Engineer: The target is a type II toxin-antitoxin system VapC family toxin from Acidobacteriota.

Target sequence: MNLLIDTDVLSFTYKKDSRSTLYESYLKENFLIISFMTLAELNLWTLRNNWGEKRKNNLAEFLKDYLVIYADEKLCEIWAEIKSDAHRKGRPIETADAWVAAVALMFNIPLVTNNRKHFENVGNLQIISEA

Starting nanobody, numbered sequentially along the chain: QVQLQESGGGLVQAGGSLRLSCAASGTIDSIKFTGWYRQAPGKEREFVAAINKKGNTLYADSVKGRFTISRDNAKNTVYLQMNSLKPEDTAVYYCAVSLRNILSAGSFDYWGQGTQVTVSS

In silico complex, binder last:
Amino acid sequence: MNLLIDTDVLSFTYKKDSRSTLYESYLKENFLIISFMTLAELNLWTLRNNWGEKRKNNLAEFLKDYLVIYADEKLCEIWAEIKSDAHRKGRPIETADAWVAAVALMFNIPLVTNNRKHFENVGNLQIISEA
Amino acid sequence: QVQLQESGGGLVQAGGSLRLSCAASGTIDSIKFTGWYRQAPGKEREFVAAINKKGNTLYADSVKGRFTISRDNAKNTVYLQMNSLKPEDTAVYYCAVSLRNILSAGSFDYWGQGTQVTVSS
């Protein structure tokens, strides 16, 4: 399966958080994908915690096996549709979450997240969550 | 350095099939992904399909179920089988490779010259 991994689940796996065991079977033997937004959030995390080069390189090595999807014009269009629809419904979605949802919709693949509520109102989005 | 040679393009009637080939040579061990993009006249280049060394595949939604990307590691060749072709599939098809695990417009490190696919109604 092709699976989009949200930042929270990726973080559990990297940190070996106890919650990572709930997602282990999804992350095994599957094609794992992350959005550029997840990459951006992880980079911000390293700066906020003043990581040295060794720790940053360890994260980079861990991420080597994930396919990173960067934005193009089509992804921007999908993002805008998600934001517009959420606004019309009176249930706004966070900007970062909308980028993650846009990647899932662009390729019609499931999103693996521990924050189901953040995404549950996005139309046509397949959500896998153990929360 | 990687060199890419596309072949298999041509003219076909709607509903027909074509198989594109992309043969890679040079420093091919560094390739992480091989993909196909297409560009119709007056439009931006768009993603079609990609495959990694393990055989994992990703498709644009518009071609899912009609196109199949595959690889022959012994020949260092990636194929795009295009079935149920529509006039909207008319474009120049480009093979591209990425040395990184990234999918983005302009992120591919080497590109072929392109092969024309024309689907008549």
């Amino acid at each position: 399966m092709n699976l989009l991994i949200d930042t929270d689940v990726l973080s559990f796996t990297y940190k070996k958080d106890s919650r990572s065991t709930l997602y282990e079977s999804y992350l095994k033997e599957n094609f794992l994908i992350i959005s550029f937004m997840t990459l951006a959030e992880l980079n911000l995390w390293t700066l906020r915690n003043n990581w040295g080069e060794k720790r940053k390189n360890n994260l980079a090595e861990f991420l080597k096996d994930y396919l990173v999807i960067y934005a193009d014009e089509k992804l921007c269009e999908i993002w805008a549709e998600i934001k517009s629809d959420a606004h019309r419904k009176g249930r706004p979605i966070e900007t970062a979450d909308a980028w993650v949802a846009a990647v899932a919709l662009m390729f019609n693949i499931p999103l693996v997240t521990n924050n189901r509520k953040h995404f549950e109102n996005v139309g046509n989005l397949q959500i896998i969550s153990e929360a | 350095q990687v060199q890419l040679q596309e072949s298999g393009g041509g003219l076909v009637q709607a509903g027909g099939s074509l198989r594109l080939s992309c043969a890679a040579s040079g420093t091919i061990d560094s390739i992480k992904f091989t993909g196909w993009y297409r560009q119709a006249p007056g439009k931006e280049r768009e993603f079609v399909a990609a495959i990694n060394k393990k055989g994992n595949t990703l498709y644009a939604d518009s071609v899912k179920g009609r196109f199949t990307i595959s690889r022959d590691n012994a020949k260092n060749t990636v194929y795009l089988q295009m079935n149920s072709l529509k006039p909207e599939d008319t474009a120049v098809y480009y093979c591209a490779v990425s040395l990184r695990n990234i999918l983005s417009a302009g992120s591919f490190d080497y590109w072929g010259q392109g092969t024309q696919v024309t689907v008549s109604s």

Analyst: Every structure and binding outcome here is a computed prediction, not an assay result.

Engineer: In the binder's CDR3, Ile102 packs against the target's Tyr70. What would you expect isoleucine 102 to valine to do to binding?

Analyst: Probably nothing. Valine still reaches Tyr70, so the extra carbon seems dispensable. The starting nanobody remains the working design.

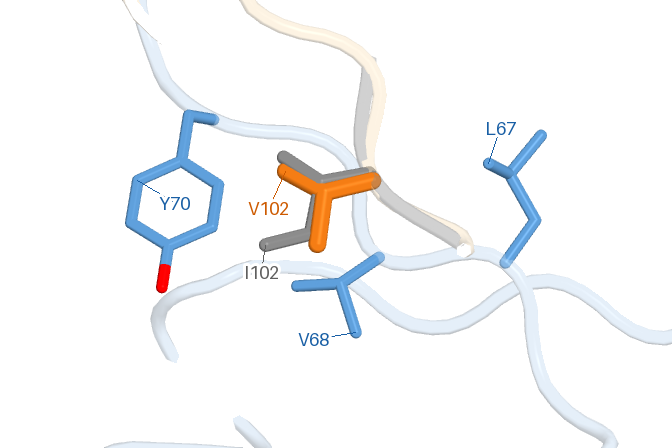
Isoleucine 102 to valine near the target's Leu67, Val68 and Tyr70, with the old side chain gray, the new one orange and target residues blue. Each close-up shows one of several predicted models, with close polar atoms joined by dashes; some don't hold up in repeat predictions, and the text doesn't count them.

Engineer: Phe33, in CDR1, rests on the target's Phe31 and Leu67. Say what phenylalanine 33 to asparagine does alongside isoleucine 102 to arginine.

Analyst: Nothing notable; the predicted interaction holds, and neither is kept. Asn33 only grazes Leu67, while Arg102 packs on the target's Val68 and Tyr70 and hydrogen-bonds to Tyr70. A gain could be masking a loss.

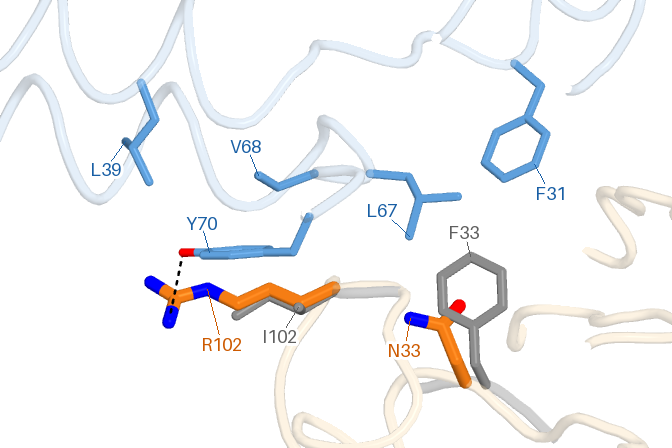
Isoleucine 102 to arginine and phenylalanine 33 to asparagine, with the target's Phe31, Leu67, Val68 and Tyr70.

Engineer: Does phenylalanine 33 to asparagine alone improve the fit?

Analyst: No, predicted binding is unchanged. Asn33 again hardly meets the target's Leu67, so the ring's packing apparently adds little overall, and Arg102 had little to offset.

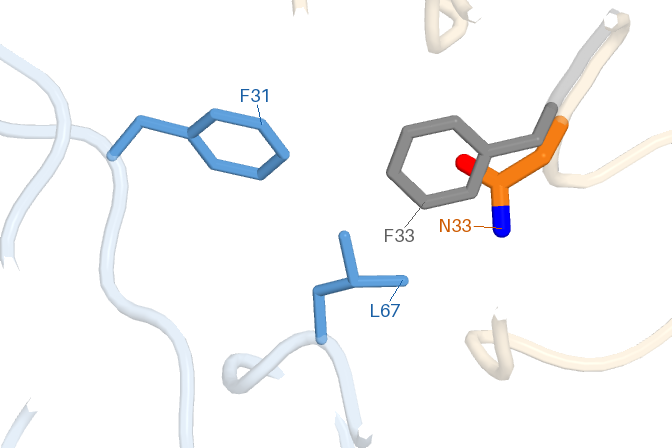
Phenylalanine 33 to asparagine beside the target's Phe31 and Leu67.

Engineer: What would you expect from phenylalanine 33 to arginine, at that same patch?

Analyst: Probably much weaker binding, with no reliable bound arrangement. A long, charged side chain likely suits those nonpolar neighbors poorly.

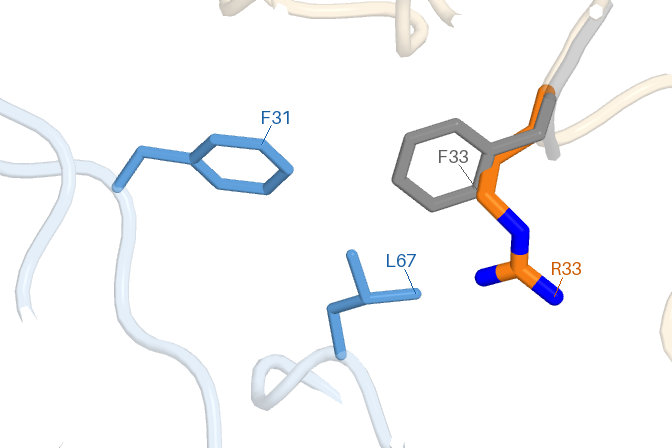
Phenylalanine 33 to arginine, laid onto the earlier design's pose by the target's Phe31 and Leu67.

Engineer: Leu58, in CDR2, packs on the target's Phe107. Asn101, in CDR3, hydrogen-bonds to the backbone of the target's Lys64, Tyr66 and Val68. Say what leucine 58 to histidine does with asparagine 101 to leucine.

Analyst: It loosens the predicted interaction sharply, leaving the placement uncertain. Either mutation could be responsible: one makes a greasy contact polar, and the other removes a hydrogen-bonding amide.

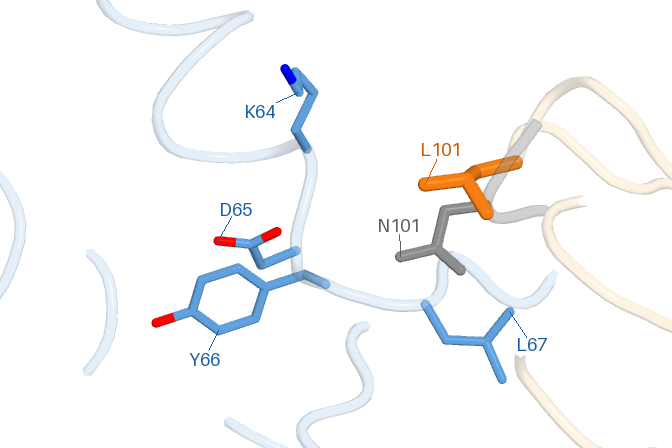
Asparagine 101 to leucine, laid onto the earlier design's pose by the target's Lys64, Asp65, Tyr66 and Leu67.

Engineer: Does leucine 58 to phenylalanine improve complementarity against the target's Phe107?

Analyst: No, predicted binding worsens greatly, and no convincing complex emerges. Phenylalanine is hydrophobic too, so shape may be the issue. Both designs with a ring here fare badly.

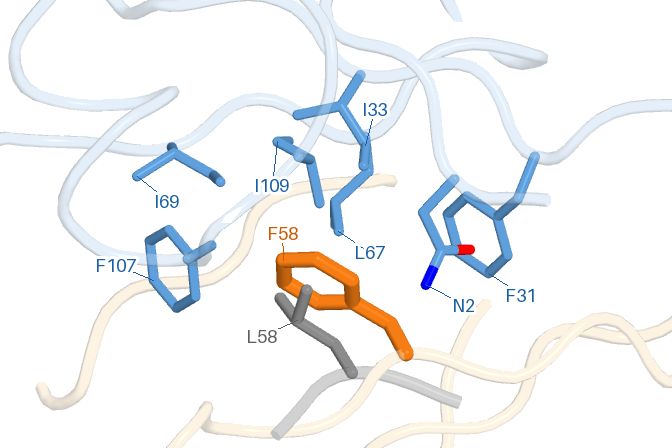
Leucine 58 to phenylalanine among the target's Asn2, Phe31, Ile33, Leu67, Ile69, Phe107 and Ile109.

Engineer: What would you expect from asparagine 101 to leucine alone, at those backbone hydrogen bonds?

Analyst: Probably weaker binding. Leu101 keeps the main-chain bond to the target's Val68 and packs on Asp65, Tyr66 and Leu67, but that apparently cannot replace the amide's bonds to Lys64 and Tyr66. The drop is smaller than with His58 included, suggesting histidine did harm too.

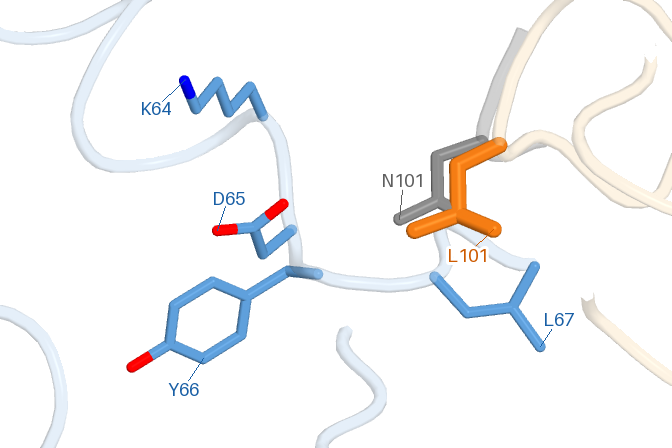
Asparagine 101 to leucine beside the target's Lys64, Asp65, Tyr66 and Leu67.

Engineer: Say what phenylalanine 33 to valine does, replacing the ring against the target's Phe31 and Leu67.

Analyst: It tightens the predicted interaction, and this becomes the working design. Val33 only brushes Leu67, but the binder's Leu58 now packs on the target's Ile33. A compact, strand-favoring residue may let its neighbors settle better. Smallness alone cannot explain it, since asparagine brought no gain.

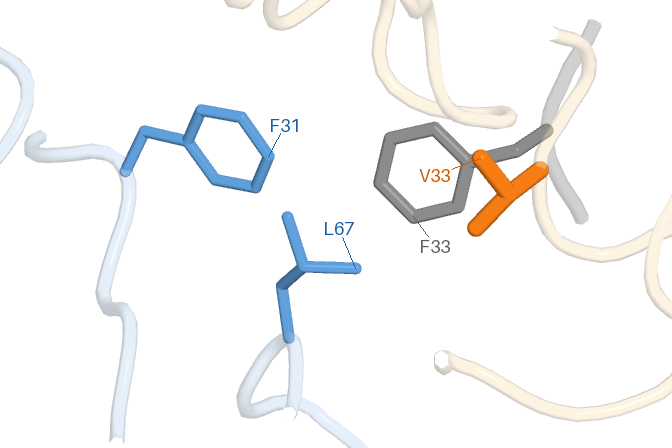
Phenylalanine 33 to valine beside the target's Phe31 and Leu67.

Engineer: Ile102 lies against the target's Tyr70, while the binder's Ala105 makes no lasting contact. Does isoleucine 102 to tyrosine, with alanine 105 to leucine, improve the fit?

Analyst: No, predicted binding worsens. Tyr102 packs on the target's Val68 and Tyr70, Leu105 finds no partner, and Leu58 loses the target's Ile33. The binder may have shifted, but neither mutation can be singled out.

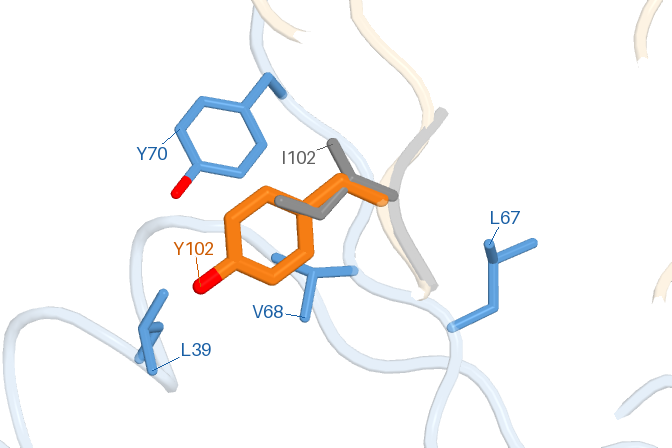
Isoleucine 102 to tyrosine near the target's Leu39, Leu67, Val68 and Tyr70.

Engineer: Lys32, in CDR1, has no steady contact with the target. What would you expect from lysine 32 to glutamate?

Analyst: Probably nothing, so lysine stays. Glu32 makes no steady contact either, which likely explains why reversing the charge matters so little.

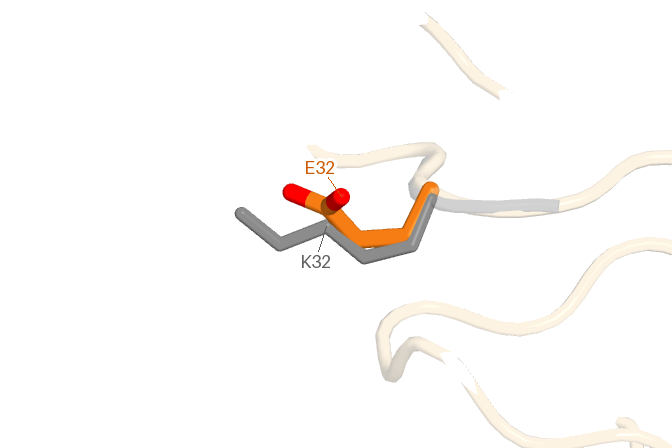
Lysine 32 to glutamate, with no target residue close enough to draw.

Engineer: Val33 just skims the target's Leu67. Say what valine 33 to proline does.

Analyst: It greatly loosens the predicted interaction, and no dependable pose remains. Proline restricts the backbone and lacks an amide hydrogen, so it may distort the binder here.

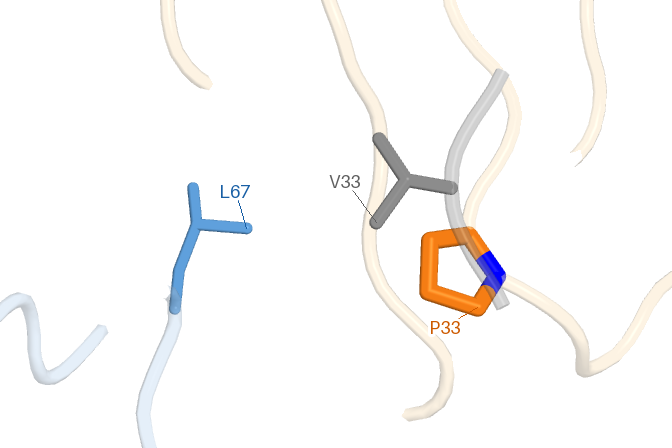
Valine 33 to proline beside the target's Leu67.

Engineer: The binder's Ile102 and Ser104 both touch the target's Tyr70. Does isoleucine 102 to tyrosine, with serine 104 to glycine, improve complementarity?

Analyst: No, predicted binding is unchanged, and neither is kept. Tyr102 covers the target's Val68 and Tyr70, while Gly104 scarcely reaches Tyr70. This casts suspicion on Leu105 in the earlier pair, unless glycine is compensating here.

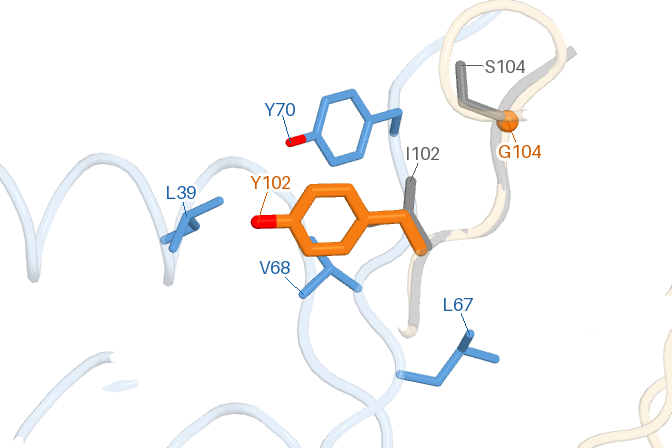
Isoleucine 102 to tyrosine and serine 104 to glycine, with the target's Leu39, Leu67, Val68 and Tyr70.

Engineer: The binder's Leu103 packs on the target's Leu67, Ile69 and Phe107, and pairs backbones with Val68 and Tyr70. What would you expect from leucine 103 to glycine?

Analyst: Probably far weaker binding, without a credible docked structure. Glycine removes a hydrophobic anchor, and its flexibility may also undo the backbone pairing.

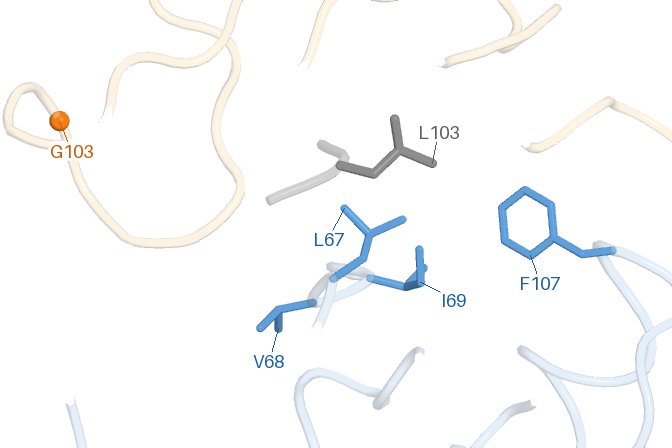
Leucine 103 to glycine, laid onto the earlier design's pose by the target's Leu67, Val68, Ile69 and Phe107.

Engineer: In CDR3, Ser104 touches the target's Tyr70 and Ser107 has no stable contact. Say what serine 104 to glycine does with serine 107 to valine.

Analyst: It tightens the predicted interaction, and both join Val33 in the working design. Val107 packs on Tyr70 while Gly104 hardly touches it, and Leu103 loses the target's Phe107. Valine may give the tyrosine ring a better nonpolar partner, with glycine making room, but neither mutation is tested alone.

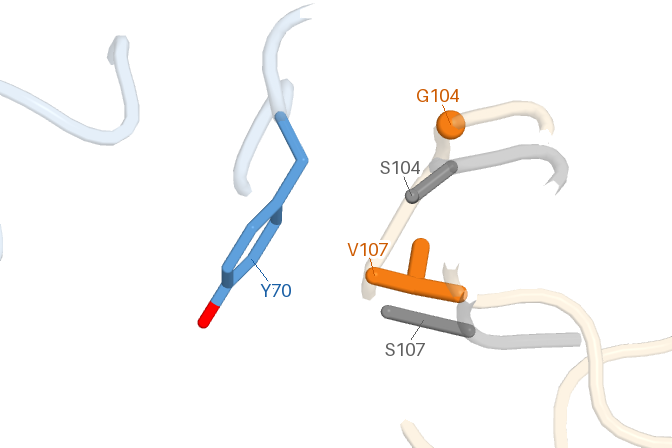
Serine 104 to glycine and serine 107 to valine around the target's Tyr70.

Engineer: Val33 grazes the target's Leu67, and Ile102 sits on its Tyr70. Does valine 33 to histidine, with isoleucine 102 to arginine, improve the fit?

Analyst: No, predicted binding worsens. His33 still only grazes Leu67, while Arg102 packs on the target's Val68 and Tyr70 and hydrogen-bonds to Tyr70. Arginine was tolerated earlier, so losing valine is the likelier cause, though this pair cannot prove it.

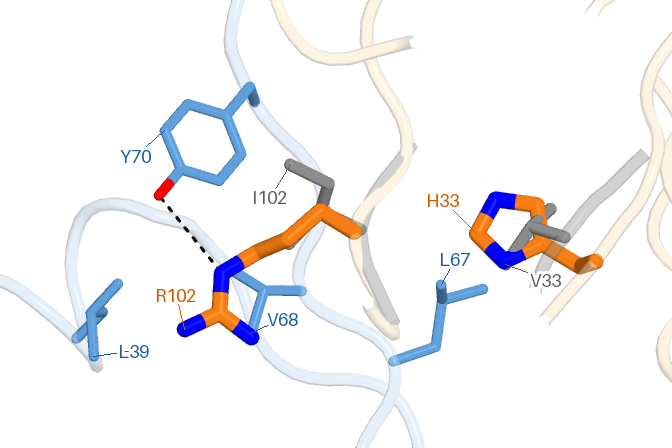
Isoleucine 102 to arginine and valine 33 to histidine, with the target's Leu39, Leu67, Val68 and Tyr70.

Engineer: What would you expect from isoleucine 102 to methionine, against that same Tyr70?

Analyst: Probably nothing, so isoleucine stays. Met102 keeps the packing, which seems to need no particular shape. The binder's Asp61 loses a hydrogen bond to the target's Asn108, at no evident cost.

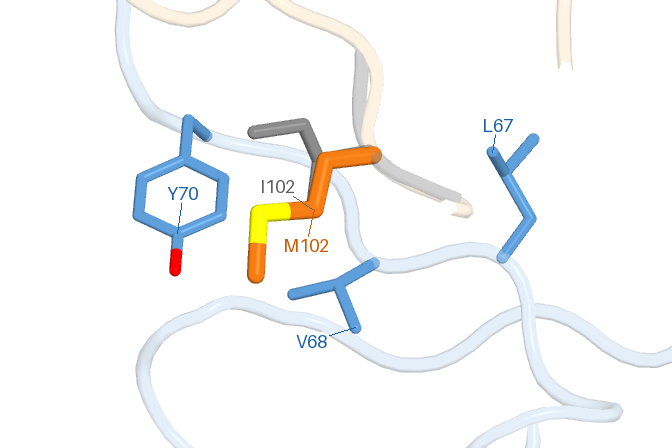
Isoleucine 102 to methionine near the target's Leu67, Val68 and Tyr70.

Engineer: Phe108, in CDR3, makes no sustained contact with the target. Say what phenylalanine 108 to methionine does.

Analyst: It tightens the predicted interaction, and the mutation is kept. Met108 makes no sustained contact either, so the contacts do not explain the gain.

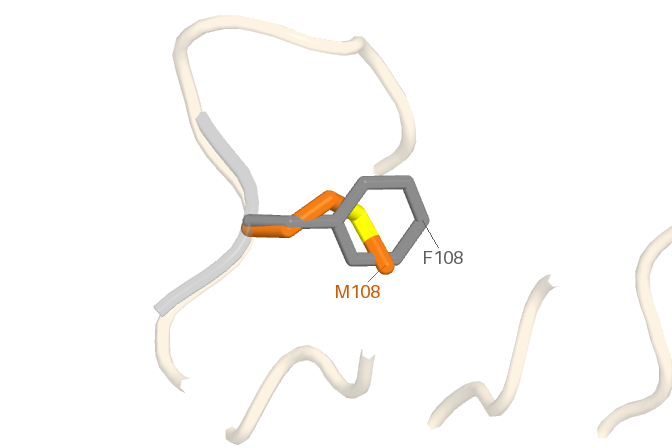
Phenylalanine 108 to methionine, with no target residue close enough to draw.

Engineer: Which design is best overall?

Analyst: That one, carrying Val33, Gly104, Val107 and Met108. Its interface is confidently modelled, and it is predicted to bind far better than the start.

Final sequence: QVQLQESGGGLVQAGGSLRLSCAASGTIDSIKVTGWYRQAPGKEREFVAAINKKGNTLYADSVKGRFTISRDNAKNTVYLQMNSLKPEDTAVYYCAVSLRNILGAGVMDYWGQGTQVTVSS

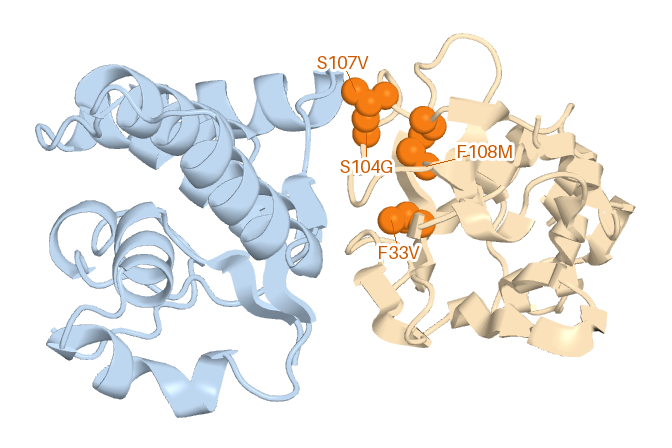
The final complex, with the target pale blue, the binder pale orange and side chains that differ from the start as orange spheres.

Engineer: What does this target want from a binder?

Analyst: The predictions favor a CDR3 that pairs backbones with the target's Val68 and Tyr70. They favor asparagine at binder position 101 to bond with the target's backbone, leucine at 103 against the target's Leu67 and Ile69, and leucine at 58 against its Ile33 and Phe107. The framework's Phe47, Asp61 and Lys64 also meet the target around its Phe107 and Asn108, though their importance is untested.

Around that core, they favor compact valine at binder position 33, glycine at 104 together with valine at 107 by the target's Tyr70, and methionine at 108. Position 102 accepts varied side chains that pack on Tyr70. They disfavor arginine or proline at 33, rings at 58, leucine at 101 and glycine at 103.